User: The target is the C-terminal domain-containing HrpB RNA helicase protein from Actinomycetota, possibly just one domain of it: MQSVLGWDKSSQVDRLAPRSFQPPKGRPAEINYADPTVPTISVRVQHLFGVAKHPCVLDGRVPLRIQLLSPADRPIQVTADLPGFWSGSWADVRKDMAGRYPKHDWPVNPNA

My starting design is an 87-residue minibinder: SIEERKRGLKKLIRDILEEFLEKVKGNPDHAEFVRQAIELVEKVPADDLAKAFRKHLKENASKITDDVSQYFLRIIFFFEYLLSLIN

Predicted complex (target, then binder):
Amino acid sequence: MQSVLGWDKSSQVDRLAPRSFQPPKGRPAEINYADPTVPTISVRVQHLFGVAKHPCVLDGRVPLRIQLLSPADRPIQVTADLPGFWSGSWADVRKDMAGRYPKHDWPVNPNA
Amino acid sequence: SIEERKRGLKKLIRDILEEFLEKVKGNPDHAEFVRQAIELVEKVPADDLAKAFRKHLKENASKITDDVSQYFLRIIFFFEYLLSLIN
Repeated sequence: MQSVLGWDKSSQVDRLAPRSFQPPKGRPAEINYADPTVPTISVRVQHLFGVAKHPCVLDGRVPLRIQLLSPADRPIQVTADLPGFWSGSWADVRKDMAGRYPKHDWPVNPNA
Repeated sequence: SIEERKRGLKKLIRDILEEFLEKVKGNPDHAEFVRQAIELVEKVPADDLAKAFRKHLKENASKITDDVSQYFLRIIFFFEYLLSLIN
């Protein structure tokens, strides 16, 4: 564990405004705080399979805006409601991704 | 009081910036950037400080690395959140 006493104040910054988000798969995604209204990440959509709760900062108060990416890092869609994306747009996105990237696994229900 | 809580918040932010200064003191441009941010904490009212910080960042973006810029942005975001709890 990094030093507690010498890092007390920067630890609050790290907890409430973290540098990165760790998806279940892949490398940490850096959180971009340049937009004063919404922190943003860019993550390959297949690396978010299994994520049923939308990631947030500020102890759950502010949802991350997620730029969903293809396996080739091309933009697919932006969401601040990942559960809504899985239950809504995912069906059409999955068909497109399966056609473009047939060697990847594109489950009908990514949270099952 | 509200003013006491704002003074406490500014002290917290100043302490965070002093820790930041220690980490970047080996780079004169980064050290000066952070030193100037500390001066803003002293001179600018809490309600105007986030705007002053963003202006400072914009004016100095070419003198600092992306890592320094992003950490400063995280400090601003943290400050704005805590200020919103006071106001």

Where does it sit?

Model: Every structure and outcome here is computed, and none is measured in an assay. The site spans the target's helical stretch from K9 to L16 and loops carrying R19, Y33, P36, L58 and R61. Binder helix 1 lies against target K9 and V13, helix 3 touches P36, and helix 4 covers most of the rest. Each design makes swaps in the parent, the best binder so far.

User: Is complex formation favoured by I16→T with E19→L?

Model: It is predicted to be disfavoured. In helix 1, I16 rests against target K9 and V13, whereas the smaller, polar T16 only grazes V13. L19 gains contact with target S10, which may not make up for the lost packing.

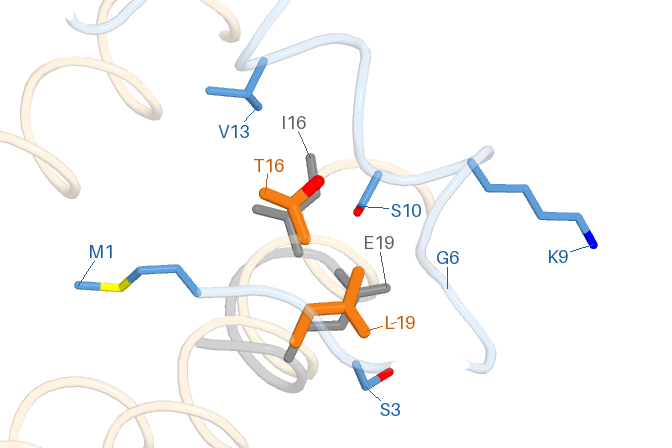
I16→T and E19→L near target K9, S10 and V13, with old side chains gray, new ones orange and target residues blue. These views use one predicted model apiece and draw its polar contacts as dashes; a bond that most other predictions lack is treated as absent in the text.

User: What do Q70→D and Y81→L do to affinity?

Model: They sharply reduce predicted affinity, leaving no reliable pose. Both lie in helix 4. Q70 only brushes the target, but Y81 lies against target L16 and L58 and hydrogen-bonds to R61. Leucine cannot make that bond, though either swap could be responsible.

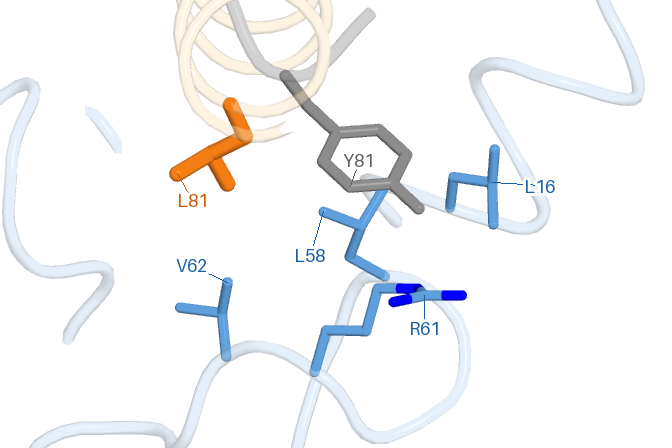
Y81→L beside target L16, L58 and R61.

User: Which way does binding move with Y71→L and L73→K?

Model: Steeply downward in the prediction, with no dependable pose. Y71 skims target S10 and V13, while L73 sits against Y33 and A34. A charged lysine probably suits that nonpolar contact poorly.

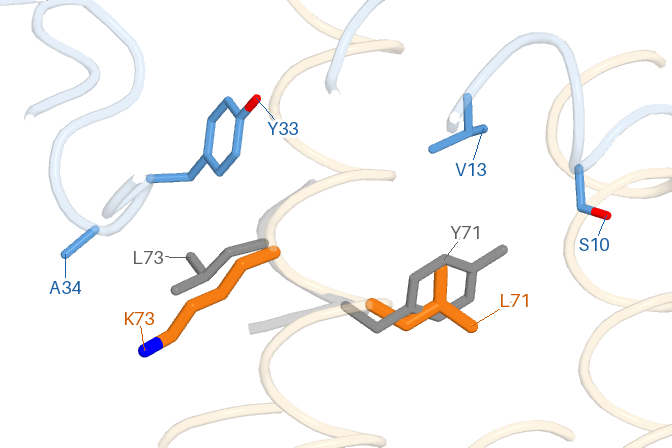
Y71→L and L73→K with target S10, V13, Y33 and A34.

User: Before I order R74→V with Y81→K, do they hurt binding?

Model: Yes, predicted binding suffers badly, and the binder cannot be placed confidently. R74 forms a salt bridge with target D14, hydrogen-bonds to the A17 backbone and lies along V13, R19 and Y33. Valine has neither the reach nor the charge, and Y81's ring goes too.

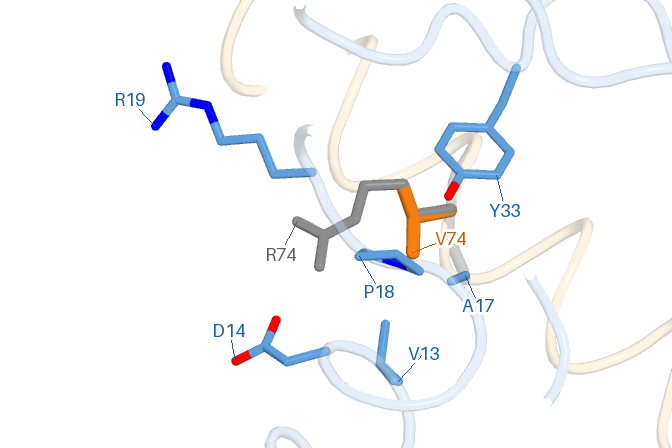
R74→V laid onto the parent's pose, near target D14, A17 and Y33.

User: If the binder carried R5→E and L40→I, would it bind more strongly?

Model: Yes, it is predicted to, and this becomes the parent. Neither position, in helices 1 and 2 respectively, holds a steady target contact before or after, so the contacts don't explain the gain.

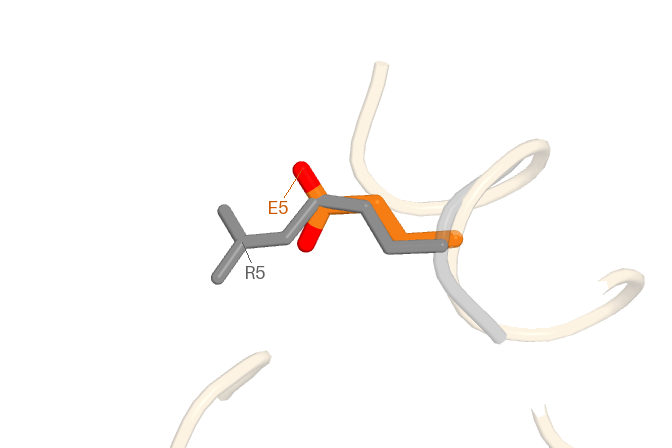
R5→E, with no target residue close enough to draw.

User: Do Y71→H and L73→K improve affinity?

Model: No, predicted affinity drops steeply, with no trustworthy pose. In this parent Y71 leans on target V13, and L73 still meets Y33 and A34. Both designs with K73 fare badly, which casts suspicion on lysine, but both also replace Y71.

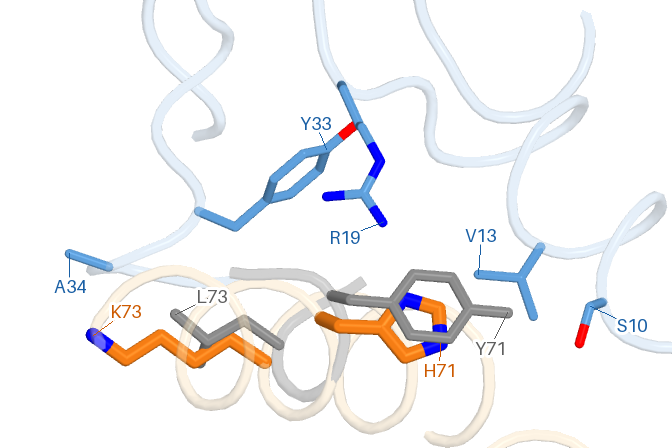
Y71→H and L73→K among target V13, Y33 and A34.

User: Does D15→K favour or disfavour the complex?

Model: It disfavours the modelled complex. D15, in helix 1, forms a salt bridge with target K9. K15 still touches K9 but puts two positive charges together, so attraction probably turns to repulsion.

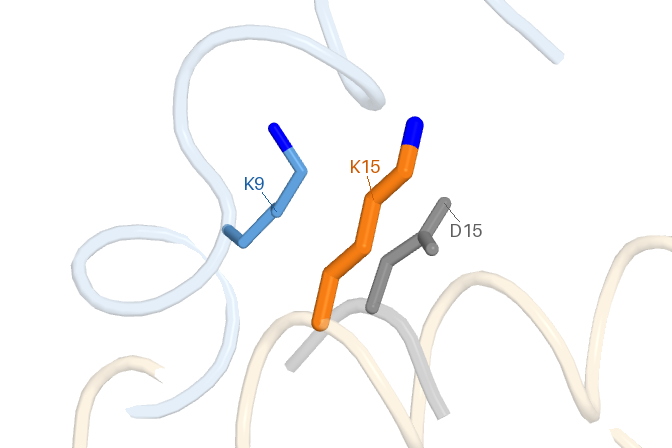
D15→K next to target K9.

User: What happens to affinity with R54→F and D67→E?

Model: Predicted affinity falls a long way. In helix 3, F54 keeps R54's contact with target P36. In helix 4, D67 pairs with target R19, despite nearby E30, while E67 makes no steady contact. The lost salt bridge is a plausible cause, suggesting that length matters as well as charge.

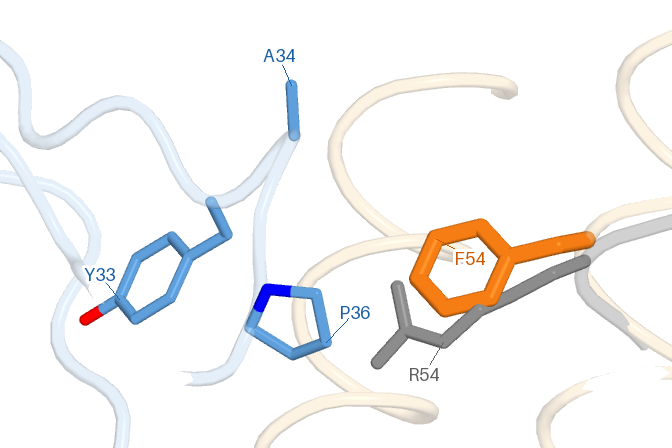
R54→F near target Y33, A34 and P36.

User: In which direction does F77→M shift binding?

Model: Upward: predicted binding improves, and this is the new parent. F77, in helix 4, touches target A17, Y33, P36, P39, V57 and L58, and M77 keeps only Y33, P36 and L58. However, binder Q70 gains hydrogen bonds to target N32 and the Y33 backbone, while Y81 loses its bond to R61. Flexible methionine may let the helix settle closer to that N32 loop.

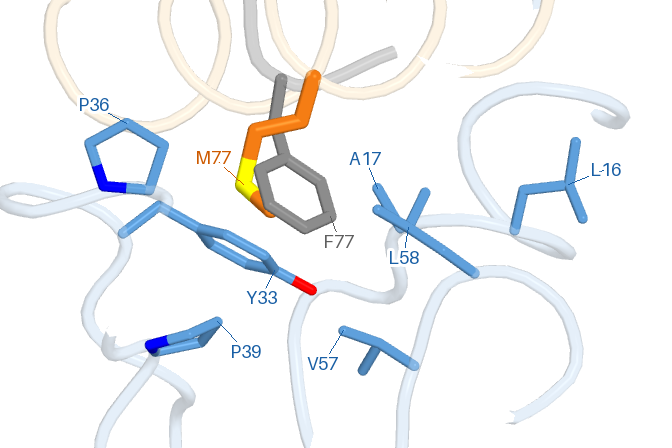
F77→M amid target A17, Y33, P36, P39 and L58.

User: Would ordering E19→F with R74→D cost me binding?

Model: Yes, heavily, according to the prediction, and no convincing pose remains. E19 only grazes target W7 and S10. D74, however, replaces arginine's salt bridge partner charge with an acid that would likely repel target D14.

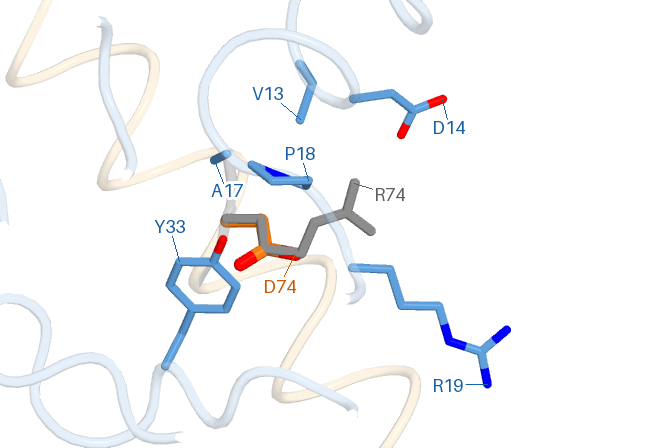
R74→D overlaid on the parent's pose, with target D14, A17 and R19.

User: Would R14→K and D66→E strengthen binding?

Model: No, predicted binding stays about the same, so the parent stands. Both swaps preserve charge, and neither position, in helices 1 and 4, steadily touches the target.

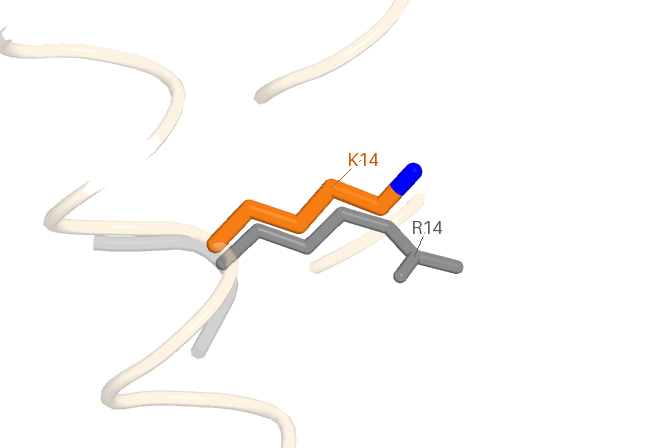
R14→K, with no target residue in drawing range.

User: Is affinity any better with E5→R and G8→R?

Model: No, predicted affinity is steady. Neither helix 1 position has a lasting target contact, though binder L73 slips off target A34. Restoring R5 without an evident cost hints that E5 is not essential, but G8→R clouds the comparison.

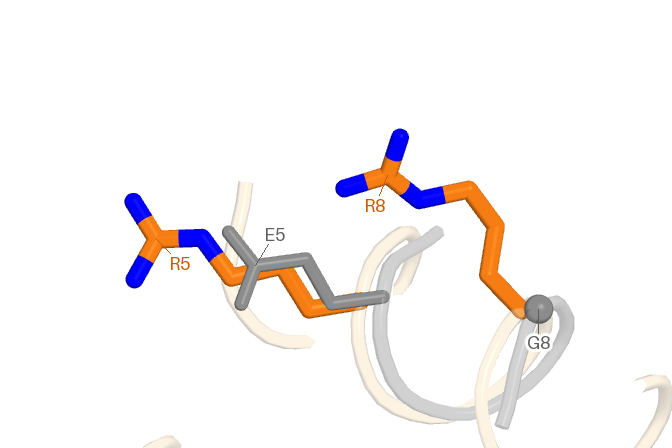
E5→R and G8→R, with no target residue near enough to show.

User: Is complex formation favoured by F79→H with L82→K?

Model: It is favoured in the prediction, and this design becomes the parent. Neither old helix 4 residue steadily contacts the target. H79 doesn't either, K82 just brushes target Q12 and L16, and binder L73 loses A34. These small changes don't account for the gain.

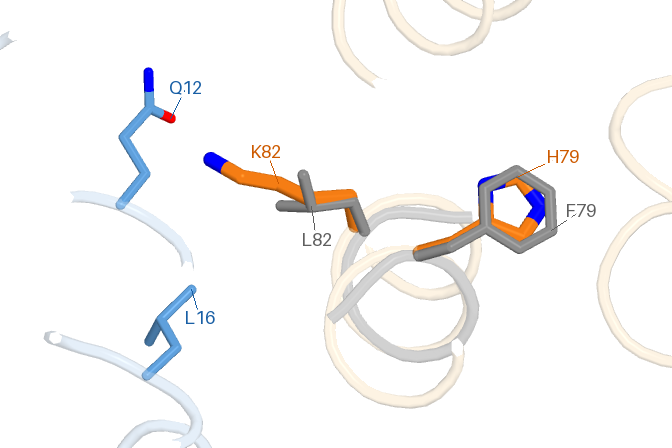
F79→H and L82→K, with target Q12 and L16.

User: What does D66→E alone do to affinity?

Model: It leaves predicted affinity essentially alone. Neither acid engages the target, so the extra length seems to be tolerated here.

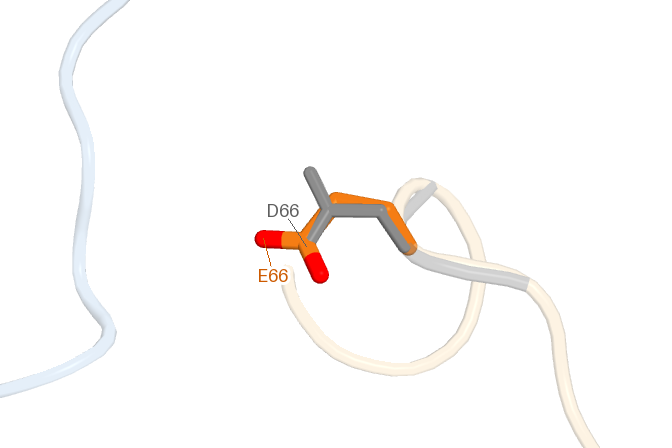
D66→E, with no target residue close enough to appear.

User: Does binding go up or down with E19→W and Q70→F?

Model: Far down in the prediction, with no credible pose. In this parent, E19 hydrogen-bonds to the side chain and backbone of target S10, and Q70 to N32 and the Y33 backbone. Bulky rings probably cannot replace those polar links.

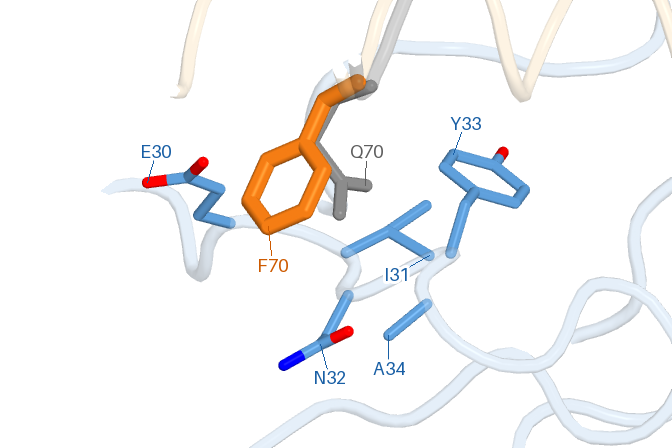
Q70→F beside target E30, N32 and Y33.

User: Before F53→L with D66→E goes on my order sheet, does it harm binding?

Model: No, it is predicted to be essentially neutral. Position 53, in helix 3, has no steady target contact with either side chain, and neither does position 66.

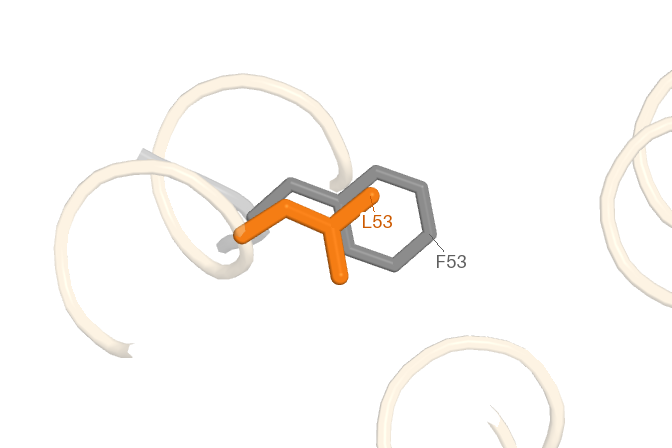
F53→L, with no target residue nearby to draw.

User: With K11→Q and I13→V, would the binder hold on more tightly?

Model: No, expected binding is about the same. Both positions belong to helix 1, but neither engages the target before or after.

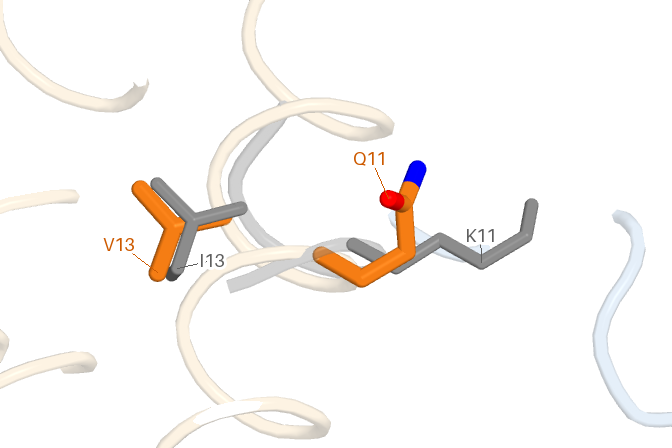
K11→Q and I13→V, with no target residue within drawing distance.

User: Can you tell me whether Q70→K with Y81→R improves affinity?

Model: No, predicted affinity drops greatly. K70 gains a salt bridge with target E30 but gives up the bonds to N32 and Y33. Y81 now hydrogen-bonds to target D59 and touches L16, L58 and R61, whereas R81 meets only L58 and V62. Binder E19 and S84 also lose their bonds to target S10 and R61. One new charge pair apparently cannot repay these losses.

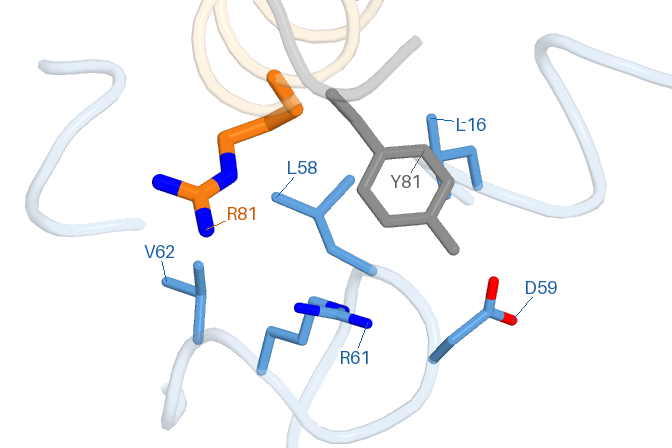
Y81→R with target L16, L58, D59, R61 and V62.

User: Which design is best overall?

Model: The one carrying R5→E, L40→I, F77→M, F79→H and L82→K. It is predicted to bind far better than the start, with a confidently modelled interface.

Its sequence is: SIEEEKRGLKKLIRDILEEFLEKVKGNPDHAEFVRQAIEIVEKVPADDLAKAFRKHLKENASKITDDVSQYFLRIIMFHEYKLSLIN

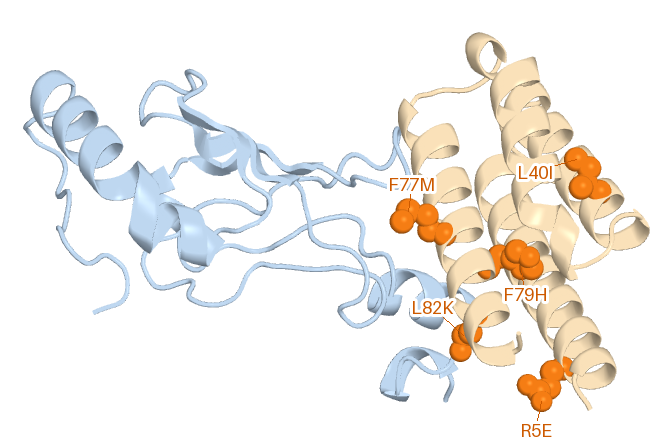
The final complex, with the target pale blue, the binder pale orange and side chains that differ from the start as orange spheres.

User: So what does this target want from a binder?

Model: The predictions favour an interface carried by helix 4. It has arginine at 74 for target D14 and the A17 backbone, glutamine at 70 for N32 and Y33, and aspartate at 67 for R19. Its nonpolar face sets L73 and M77 against target Y33, F78 against V13 and L16, and Y81 against L16 and L58, with a hydrogen bond to D59. Helix 1 adds nonpolar I16 against target K9 and V13, and polar E19 at S10.

Methionine is preferred to phenylalanine at 77, and aspartate to lysine at 15. Those preferences rest on single swaps, while the others are inferred from paired swaps and contacts. The predictions argue against positive charge beside target K9, lysine at 73, and replacing Q70, R74 or Y81, even when the swap offers a new salt bridge.